# Designing a minibinder for an Actinomycetospora PASTA domain protein

The target is a beta-lactam-binding protein with a PASTA domain, from Actinomycetospora.

Target sequence, possibly one domain of the protein: MSEDTATTSSRPAARVPELTGVPVSEAHDRALDAGLLAVPENAFHTAAGRAHVGRQDPEPGTSVETGSIVRIWISSD

Starting binder sequence: QRKKFIRNFKRNIKYIIKQLKRIYKRNPEFAIKYFKEVRKKFRKEKSPESKFFEKLLEVLSNYTGEDVSDFLDFLLQL

The two are predicted to dock like this:
């Protein structure tokens, strides 16, 4: 275990939360609470209040660096 | 087409600005990163929306939190 510079790497890890099935506004809140940024990969116009996350990448539970992007695909209806 | 996509983007601009305010309050660097990622989807487009987001990025990058908050509040009233 080489911890000679423990403050220089991506030490703060975050776990990707479950975002699928969640309304888009709540998905953004969940990502922020985990220290992550949810970024829509498809058309933004589907996020107008009724849309929910249909797919995410990485999968829930994945360890990533704080500040990482979680890609979400928005589904409506 | 792309014009329809951009028109629908205008309908969501207030939502995006609201999210930017939320992120900015917690971590200004995260807000800049979030906005850059959102803007990437329009980088190859020559549209009025792209010019607007370039100006917003300039404000987020060059001004203090109080000025940024006032600017975002103004945008939400549009």
């Amino acid at each position: 275990m080489s911890e000679d510079t423990a403050t220089t790497s991506s030490r703060p890890a975050a776990r990707v939360p479950e975002l699928t099935g969640v309304p888009v506004s709540e998905a953004h809140d969940r990502a922020l609470d985990a220290g992550l940024l949810a970024v829509p990969e498809n058309a933004f116009h589907t996020a107008a209040g009724r849309a929910h996350v249909g797919r995410q990448d990485p999968e829930p539970g994945t360890s990533v660096e704080t500040g990482s992007i979680v890609r979400i695909w928005i589904s409506s209806d | 087409q792309r014009k329809k996509f951009i028109r629908n983007f205008k309908r969501n601009i207030k939502y995006i600005i609201k999210q930017l305010k939320r992120i900015y309050k917690r971590n200004p660097e995260f807000a800049i990163k979030y906005f850059k990622e959102v803007r990437k989807k329009f980088r190859k487009e020559k549209s009025p929306e792209s010019k607007f987001f370039e100006k917003l990025l300039e404000v987020l990058s060059n001004y203090t939190g109080e000025d940024v908050s006032d600017f975002l509040d103004f945008l939400l009233q549009l």

Every structure here is a prediction, and each effect on binding is judged by computer from the modelled interface rather than measured.

## Around the target's Phe44 and His28

Round 1 puts phenylalanine in place of Asn12 and arginine in place of Lys41 in the binder. The pair outperforms the starting design in silico and becomes the current lead. On the binder's first helix, Asn12 lay against target His45, whereas Phe12 meets target Ala43 and Phe44, a nonpolar patch well suited to a ring. On the second helix, Arg41 keeps the salt bridge to target Glu41 and adds contact with Val39, though it sits near the target's similarly charged Arg71. Binder Val38 loses touch with target Phe44. Either swap could account for the gain.

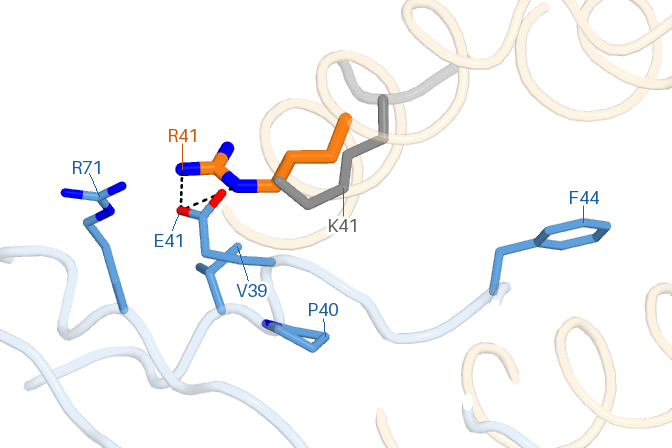
Arginine in place of Lys41 near target Val39, Glu41 and Arg71, with the old side chain gray, the new one orange and target residues blue. Each close-up shows one of several predicted models, with close polar atoms joined by dashes; the description keeps to bonds found in a majority of the models.

Round 2 tries glutamine in place of Tyr15 and asparagine in place of Glu37, and it underperforms the current lead by a wide margin in silico. Binder Tyr15 had rested on target Val24 and hydrogen-bonded to His28, while binder Glu37 lay across target Val39 and Ile69. The variant cannot be placed reliably on the target, perhaps because both replacements offer less surface to pack with.

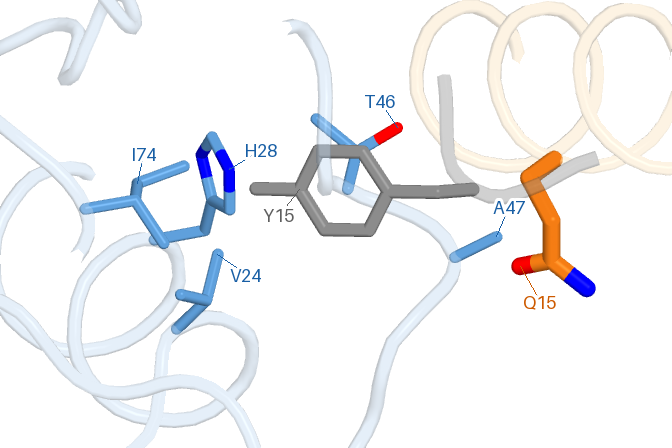
Glutamine in place of Tyr15, with target Val24, His28 and Ile74.

With tyrosine in place of Phe12 and isoleucine in place of Ser69, round 3 outperforms in silico, and both swaps carry forward. Binder Tyr12 covers the same target residues, Ala43 and Phe44, and binder position 69 makes no consistent contact before or after. Elsewhere, binder Arg22 gains a hydrogen bond to target Ser25 and touches His28, which binder Tyr34 leaves. The contacts at the swapped positions do not explain the gain.

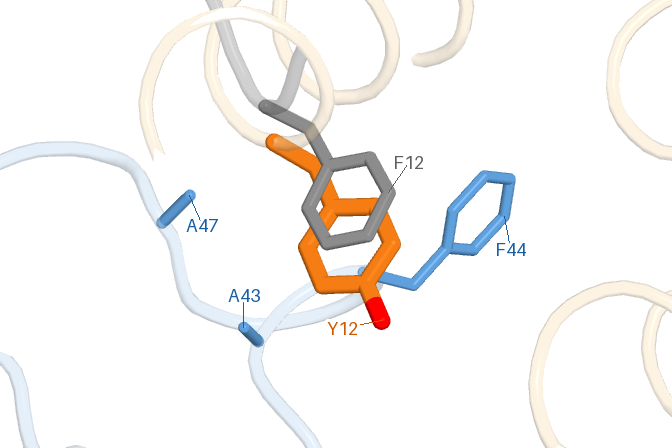
Tyrosine in place of Phe12, beside target Ala43, Phe44 and Ala47.

Round 4 brings phenylalanine in place of Tyr12 and tryptophan in place of Tyr15. In silico, this design underperforms the current lead. Binder Tyr15 had nestled among target Val24, His28, Pro40, Ala43 and Ile74. Trp15 keeps Val24, His28 and Pro40 and reaches Ala47, but gives up Ala43, Ile74 and the hydrogen bond to His28. Binder Phe12 also shifts from target Ala43 toward Ala47, and binder Arg22 loses several contacts. The larger double ring may fit this site less snugly.

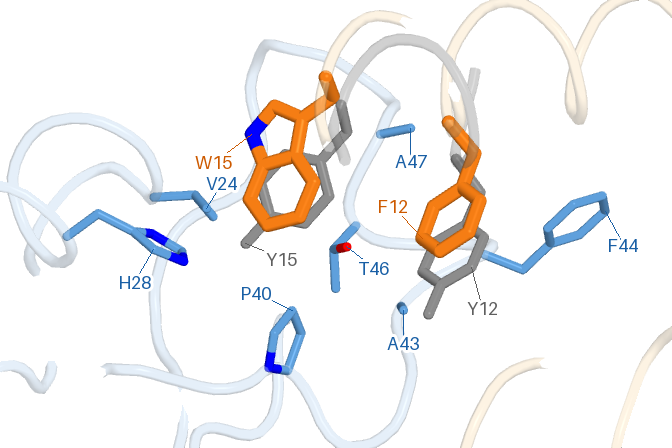
Tryptophan in place of Tyr15 and phenylalanine in place of Tyr12, with target Val24, His28, Pro40 and Phe44.

## The aromatic side chains of both helices

Asparagine in place of Phe9 and serine in place of Phe30 make up round 5, which underperforms in silico. Binder Phe9 had leaned on target Phe44, and Asn9 finds no lasting partner. Binder Phe30 had spread over target Leu32, Gly35, Leu37 and Gly67, of which Ser30 retains only Leu37. Small polar side chains probably leave too much of these nonpolar surfaces uncovered.

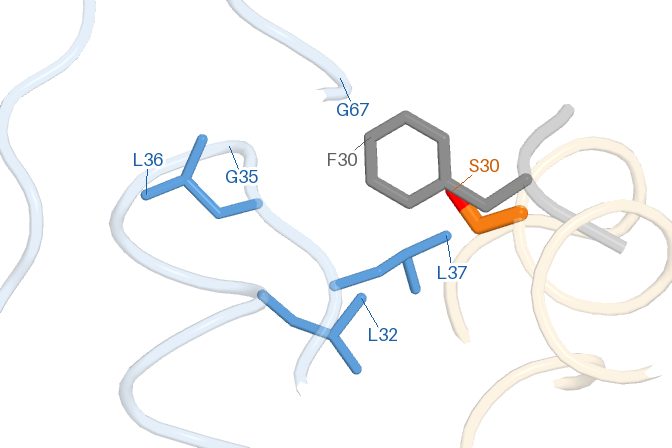
Serine in place of Phe30, with target Leu32, Gly35, Leu37 and Gly67.

Round 6 uses phenylalanine in place of Tyr12 and phenylalanine in place of Tyr34. It outperforms in silico and takes over as the current lead. Binder Phe12 stays on target Ala43 and Phe44, while the ring at binder position 34 trades target Leu37 and Val39 for His28. Shedding a hydroxyl may let that ring settle more comfortably, even as binder Arg22 loses contacts. Round 4 included the same swap at position 12, which casts suspicion on its tryptophan.

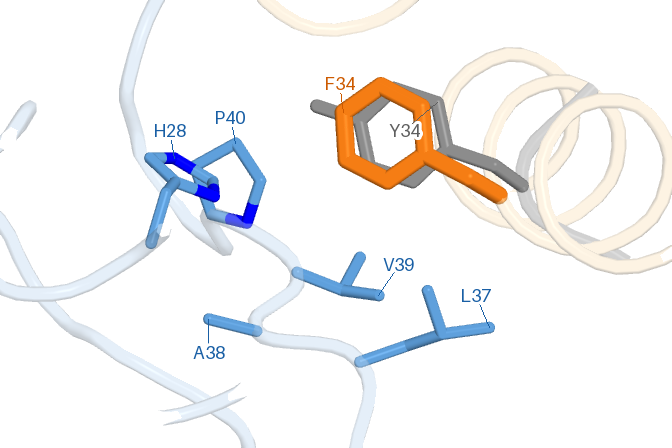
Phenylalanine in place of Tyr34, with target His28, Leu37 and Val39.

In round 7, the binder has asparagine in place of Arg11 and asparagine in place of Gln19, and it underperforms in silico. Binder Arg11 had rested against target Ala47, which Asn11 only grazes. Asn19 still meets target His28, as Gln19 did, but binder Phe30 slips off target Leu37. Shorter reach may be the cost here.

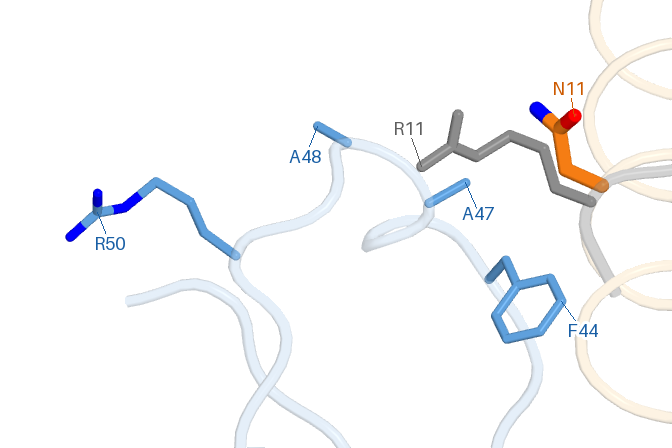
Asparagine in place of Arg11, near target Phe44, Ala47 and Arg50.

Round 8 combines histidine in place of Tyr15, tyrosine in place of Phe30 and glycine in place of Phe34. The result underperforms heavily in silico. No dependable binding arrangement emerges, so there are no new contacts to inspect. Binder Tyr15 and Phe34 had both touched target His28, and binder Phe30 had covered target Gly35, Leu37 and Gly67. Glycine removes a whole ring and tends to loosen a helix, but the blame cannot be divided among these swaps.

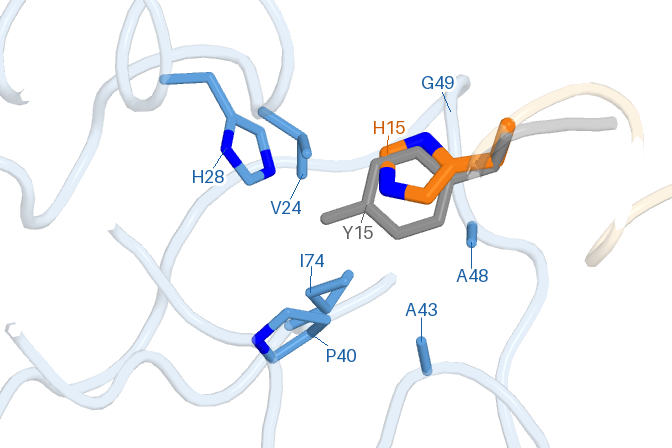
Histidine in place of Tyr15, with the variant overlaid on the earlier design's pose near target Val24, His28 and Pro40.

Round 9, with methionine in place of Tyr15 and isoleucine in place of Phe34, also greatly underperforms in silico. Its position on the target is uncertain. Both replacements are hydrophobic, but neither has a flat ring to set against target His28, and methionine cannot reproduce the tyrosine's hydrogen bond. Greasiness alone seems insufficient for this pair of positions.

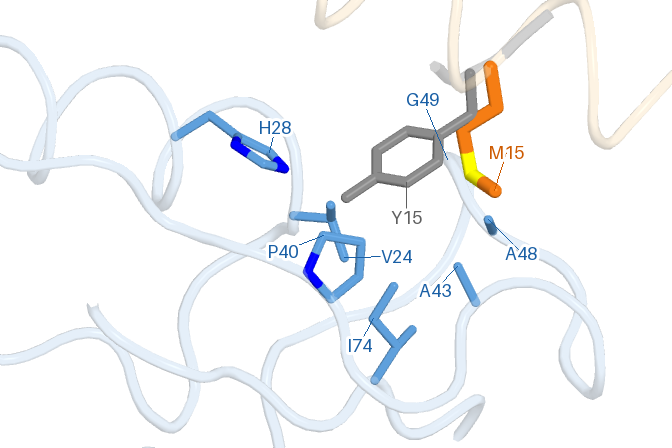
Methionine in place of Tyr15, with the variant overlaid on the earlier design's pose near target Val24, His28 and Ile74.

## The middle of the first helix and its neighbors

Round 10 pairs histidine in place of Tyr15 with tyrosine in place of Ile16. It underperforms the current lead in silico. Binder His15 gives up the tyrosine's whole site and merely brushes target Ala51. Binder Ile16 had only skimmed target Pro40, and Tyr16 holds no regular contact. Binder Gln19 picks up target Val24 and a hydrogen bond to His28, apparently too little to compensate.

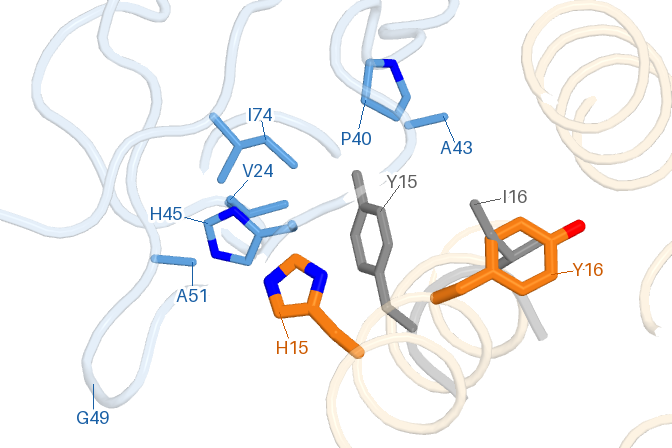
Histidine in place of Tyr15 and tyrosine in place of Ile16, with target Val24, Pro40 and Ala51.

For round 11, the swaps are methionine in place of Phe12 and serine in place of Gln19, and the design underperforms in silico. Binder Met12 keeps target Ala43 and Phe44. Binder Ser19 keeps target His28 and even adds a hydrogen bond to it. These contacts do not account for the drop, although a flexible methionine may cover the patch less well than a ring.

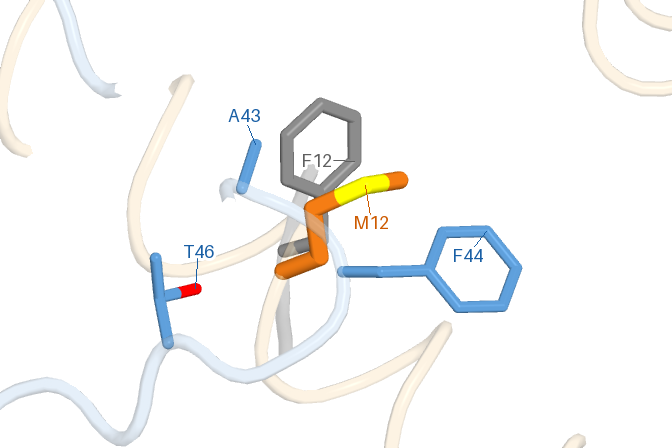
Methionine in place of Phe12, beside target Ala43, Phe44 and Thr46.

Tyrosine in place of Arg26 and methionine in place of Phe34 arrive in round 12, which underperforms sharply in silico. Binder Arg26 had lain along target Leu32 and formed a salt bridge with Asp33, a charge pairing that tyrosine cannot supply. Met34 removes the binder ring that met target His28. The complex has no trustworthy predicted arrangement, and either loss could be responsible.

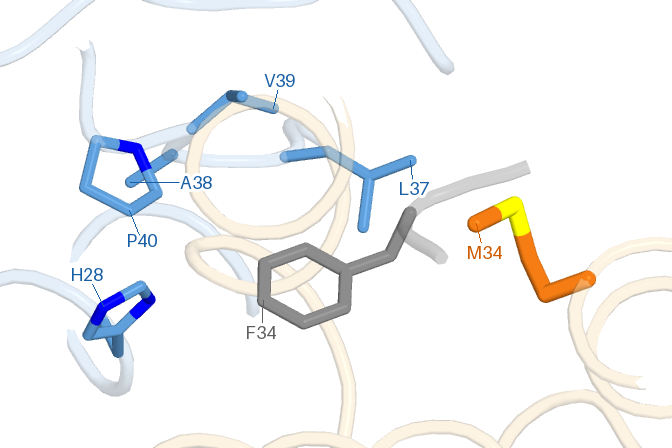
Methionine in place of Phe34, with the variant overlaid on the earlier design's pose near target His28, Leu37 and Val39.

## Along the target's strands

Round 13 puts leucine in place of Phe30 and glutamine in place of Glu37. In silico it underperforms. Binder Gln37 preserves the glutamate's contacts with target Val39 and Ile69. Binder Leu30, however, makes only glancing contact with target Leu32 and Leu37, where the phenylalanine had covered Gly35, Leu37 and Gly67. Glycines leave backbone exposed for a flat ring to lie on, so the leucine looks the likelier cause.

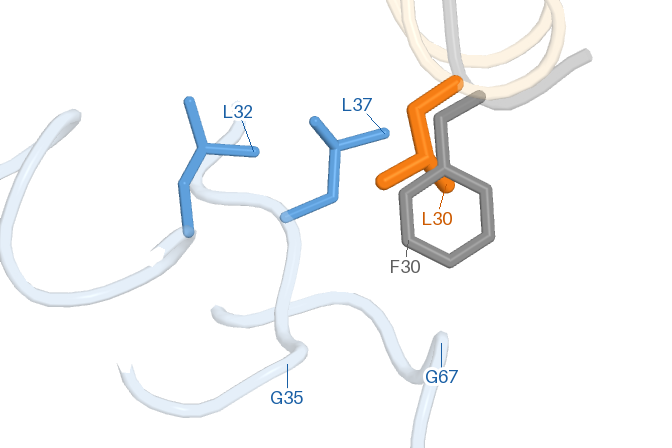
Leucine in place of Phe30, with target Leu32, Gly35, Leu37 and Gly67.

With tyrosine in place of Gln19 and valine in place of Arg41, round 14 underperforms by a large margin in silico. Binder Tyr19 keeps target His28 and adds Leu32. Binder Val41 still touches target Glu41 but loses the salt bridge and the contact with Val39. Removing the positive charge near target Arg71 does not rescue the design. The salt bridge may matter more, though the tyrosine's bulk could also contribute.

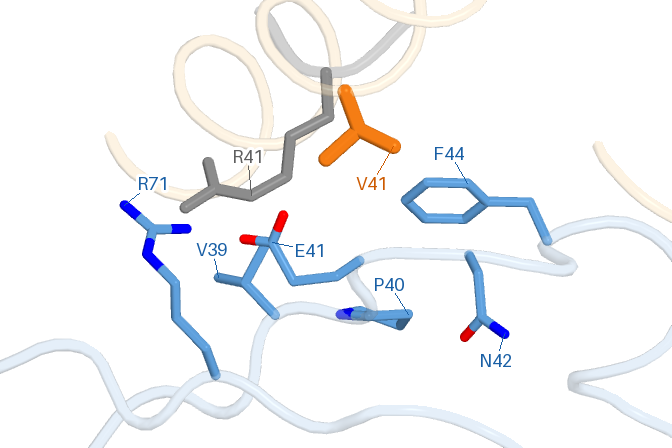
Valine in place of Arg41, near target Val39, Glu41 and Arg71.

Round 15 tests alanine in place of Phe30 and aspartate in place of Glu37, and it underperforms severely in silico. The binder's placement becomes unreliable. Alanine cannot span the old ring's footprint on target Gly35, Leu37 and Gly67. Aspartate keeps the charge but has less carbon chain to lay across target Val39 and Ile69. Together with rounds 2 and 13, this hints that length matters at binder position 37.

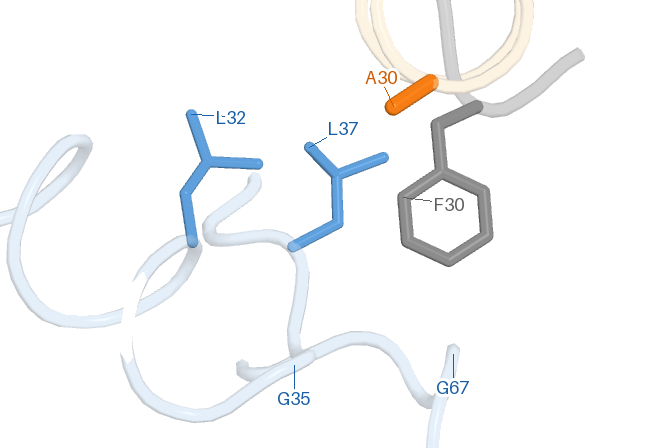
Alanine in place of Phe30, with target Leu32, Gly35, Leu37 and Gly67.

## The length of the first helix

In round 16, tryptophan in place of Tyr15 comes with phenylalanine in place of Ile23. The combination greatly underperforms the current lead in silico and yields no convincing complex. Binder Ile23 had fitted against target Leu32 and Leu37, and Tyr15 had filled its site beside target His28. Enlarging both may crowd the helix away from the surface.

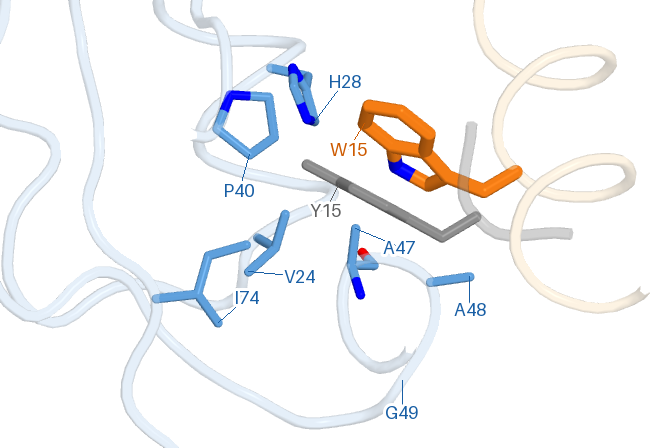
Tryptophan in place of Tyr15, with target Val24, His28, Pro40 and Ile74.

Round 17 has leucine in place of Tyr15 and leucine in place of Ile16, and it underperforms in silico. Binder Leu15 just skims target Ala47, abandoning the tyrosine's packing and its hydrogen bond to target His28. Binder Leu16 loses the isoleucine's faint touch on target Pro40. Since position 16 had so little to lose, the missing tyrosine is the more plausible explanation.

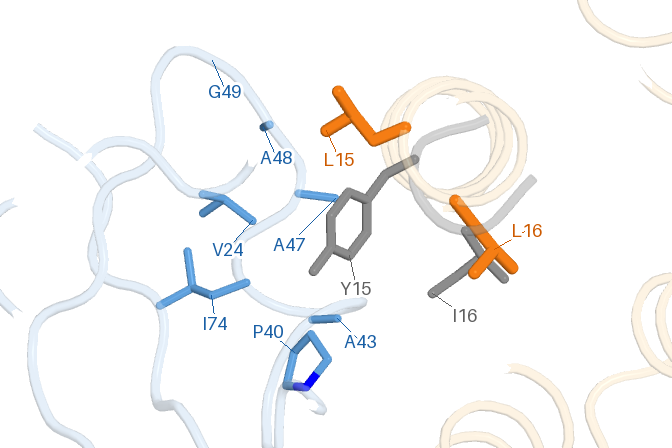
Leucine in place of both Tyr15 and Ile16, with target Val24, Pro40, Ala47 and Ile74.

Round 18 introduces arginine in place of Asn8, serine in place of Asn27 and isoleucine in place of Leu60. This design outperforms in silico and becomes the current lead. Binder Asn8 had hardly reached target Phe44, while the longer Arg8 lies against it, as suits a side chain that pairs well with aromatic rings. Binder positions 27 and 60 make no persistent target contact in either form. Arg8 is the visible change, but the others may help indirectly through the binder's fold.

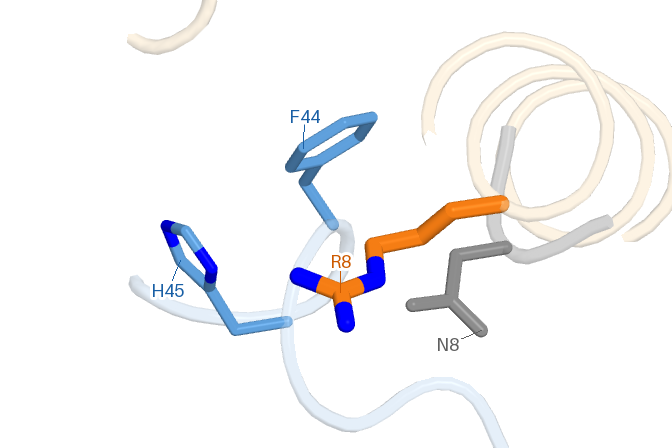
Arginine in place of Asn8, beside target Phe44 and His45.

Proline in place of Arg11 and glutamate in place of Lys40 form round 19, which underperforms dramatically in silico. Binder Pro11 meets target His45 and Ala47, where Arg11 had only brushed Ala47, and binder position 40 has no stable contact either way. But binder Phe5, Arg8 and Phe9 all come off target Phe44, as Phe9 moves to target Ala43, Phe12 reaches Pro40 and Tyr15 reaches Phe44. Proline breaks a helix's backbone hydrogen bonding and probably distorts this stretch.

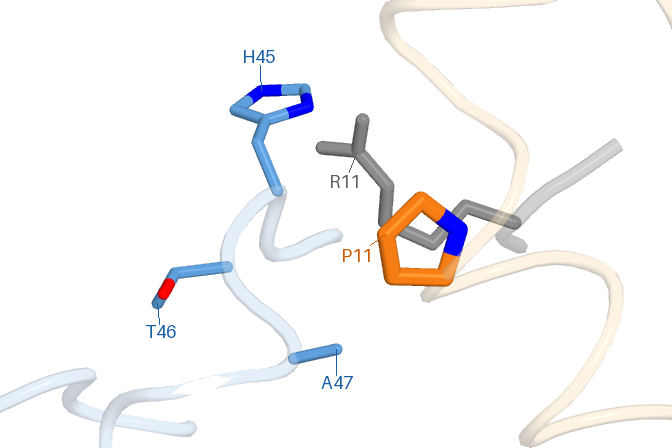
Proline in place of Arg11, near target His45, Thr46 and Ala47.

## What this target wants from a binder

The best design overall comes from round 18. It far outperforms the starting design in silico, and its interface is predicted with confidence. Its new residues are Arg8, Phe12, Ser27, Phe34, Arg41, Ile60 and Ile69.

Final binder sequence: QRKKFIRRFKRFIKYIIKQLKRIYKRSPEFAIKFFKEVRKRFRKEKSPESKFFEKLLEVISNYTGEDVIDFLDFLLQL

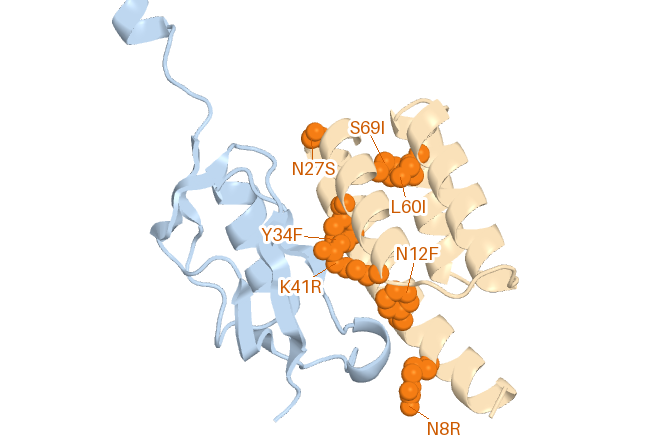
The whole final complex, with the target pale blue, the binder pale orange and side chains that differ from the start shown as orange spheres.

Swaps always came in groups, so preferences at single positions are inferences. The predictions favor surrounding target Phe44 with rings and a long side chain: binder Phe5, Arg8, Phe9, Phe12 and Phe42, with tyrosine also acceptable at 12. They most consistently favor binder Tyr15, which sits among target Val24, Pro40, Ala43 and Ile74 and hydrogen-bonds to His28. Every design that replaces it underperforms.

Around target His28, Leu32 and Leu37, the predictions favor binder Gln19, a compact hydrophobic Ile23 and flat rings at Phe30 and Phe34. Long charged side chains complete the modelled interface. Binder Arg22, Arg26 and Arg41 pair with target Asp29, Asp33 and Glu41 respectively, binder Lys33 hydrogen-bonds to the backbone of target Gly67, and binder Glu37 lies across target Val39 and Ile69.

The predictions argue against designs that replace the binder's rings at 9, 12, 15, 30 or 34 with smaller or nonaromatic side chains, enlarge position 15, shorten position 37, drop the positive charge at 26 or 41, or put proline inside the first helix.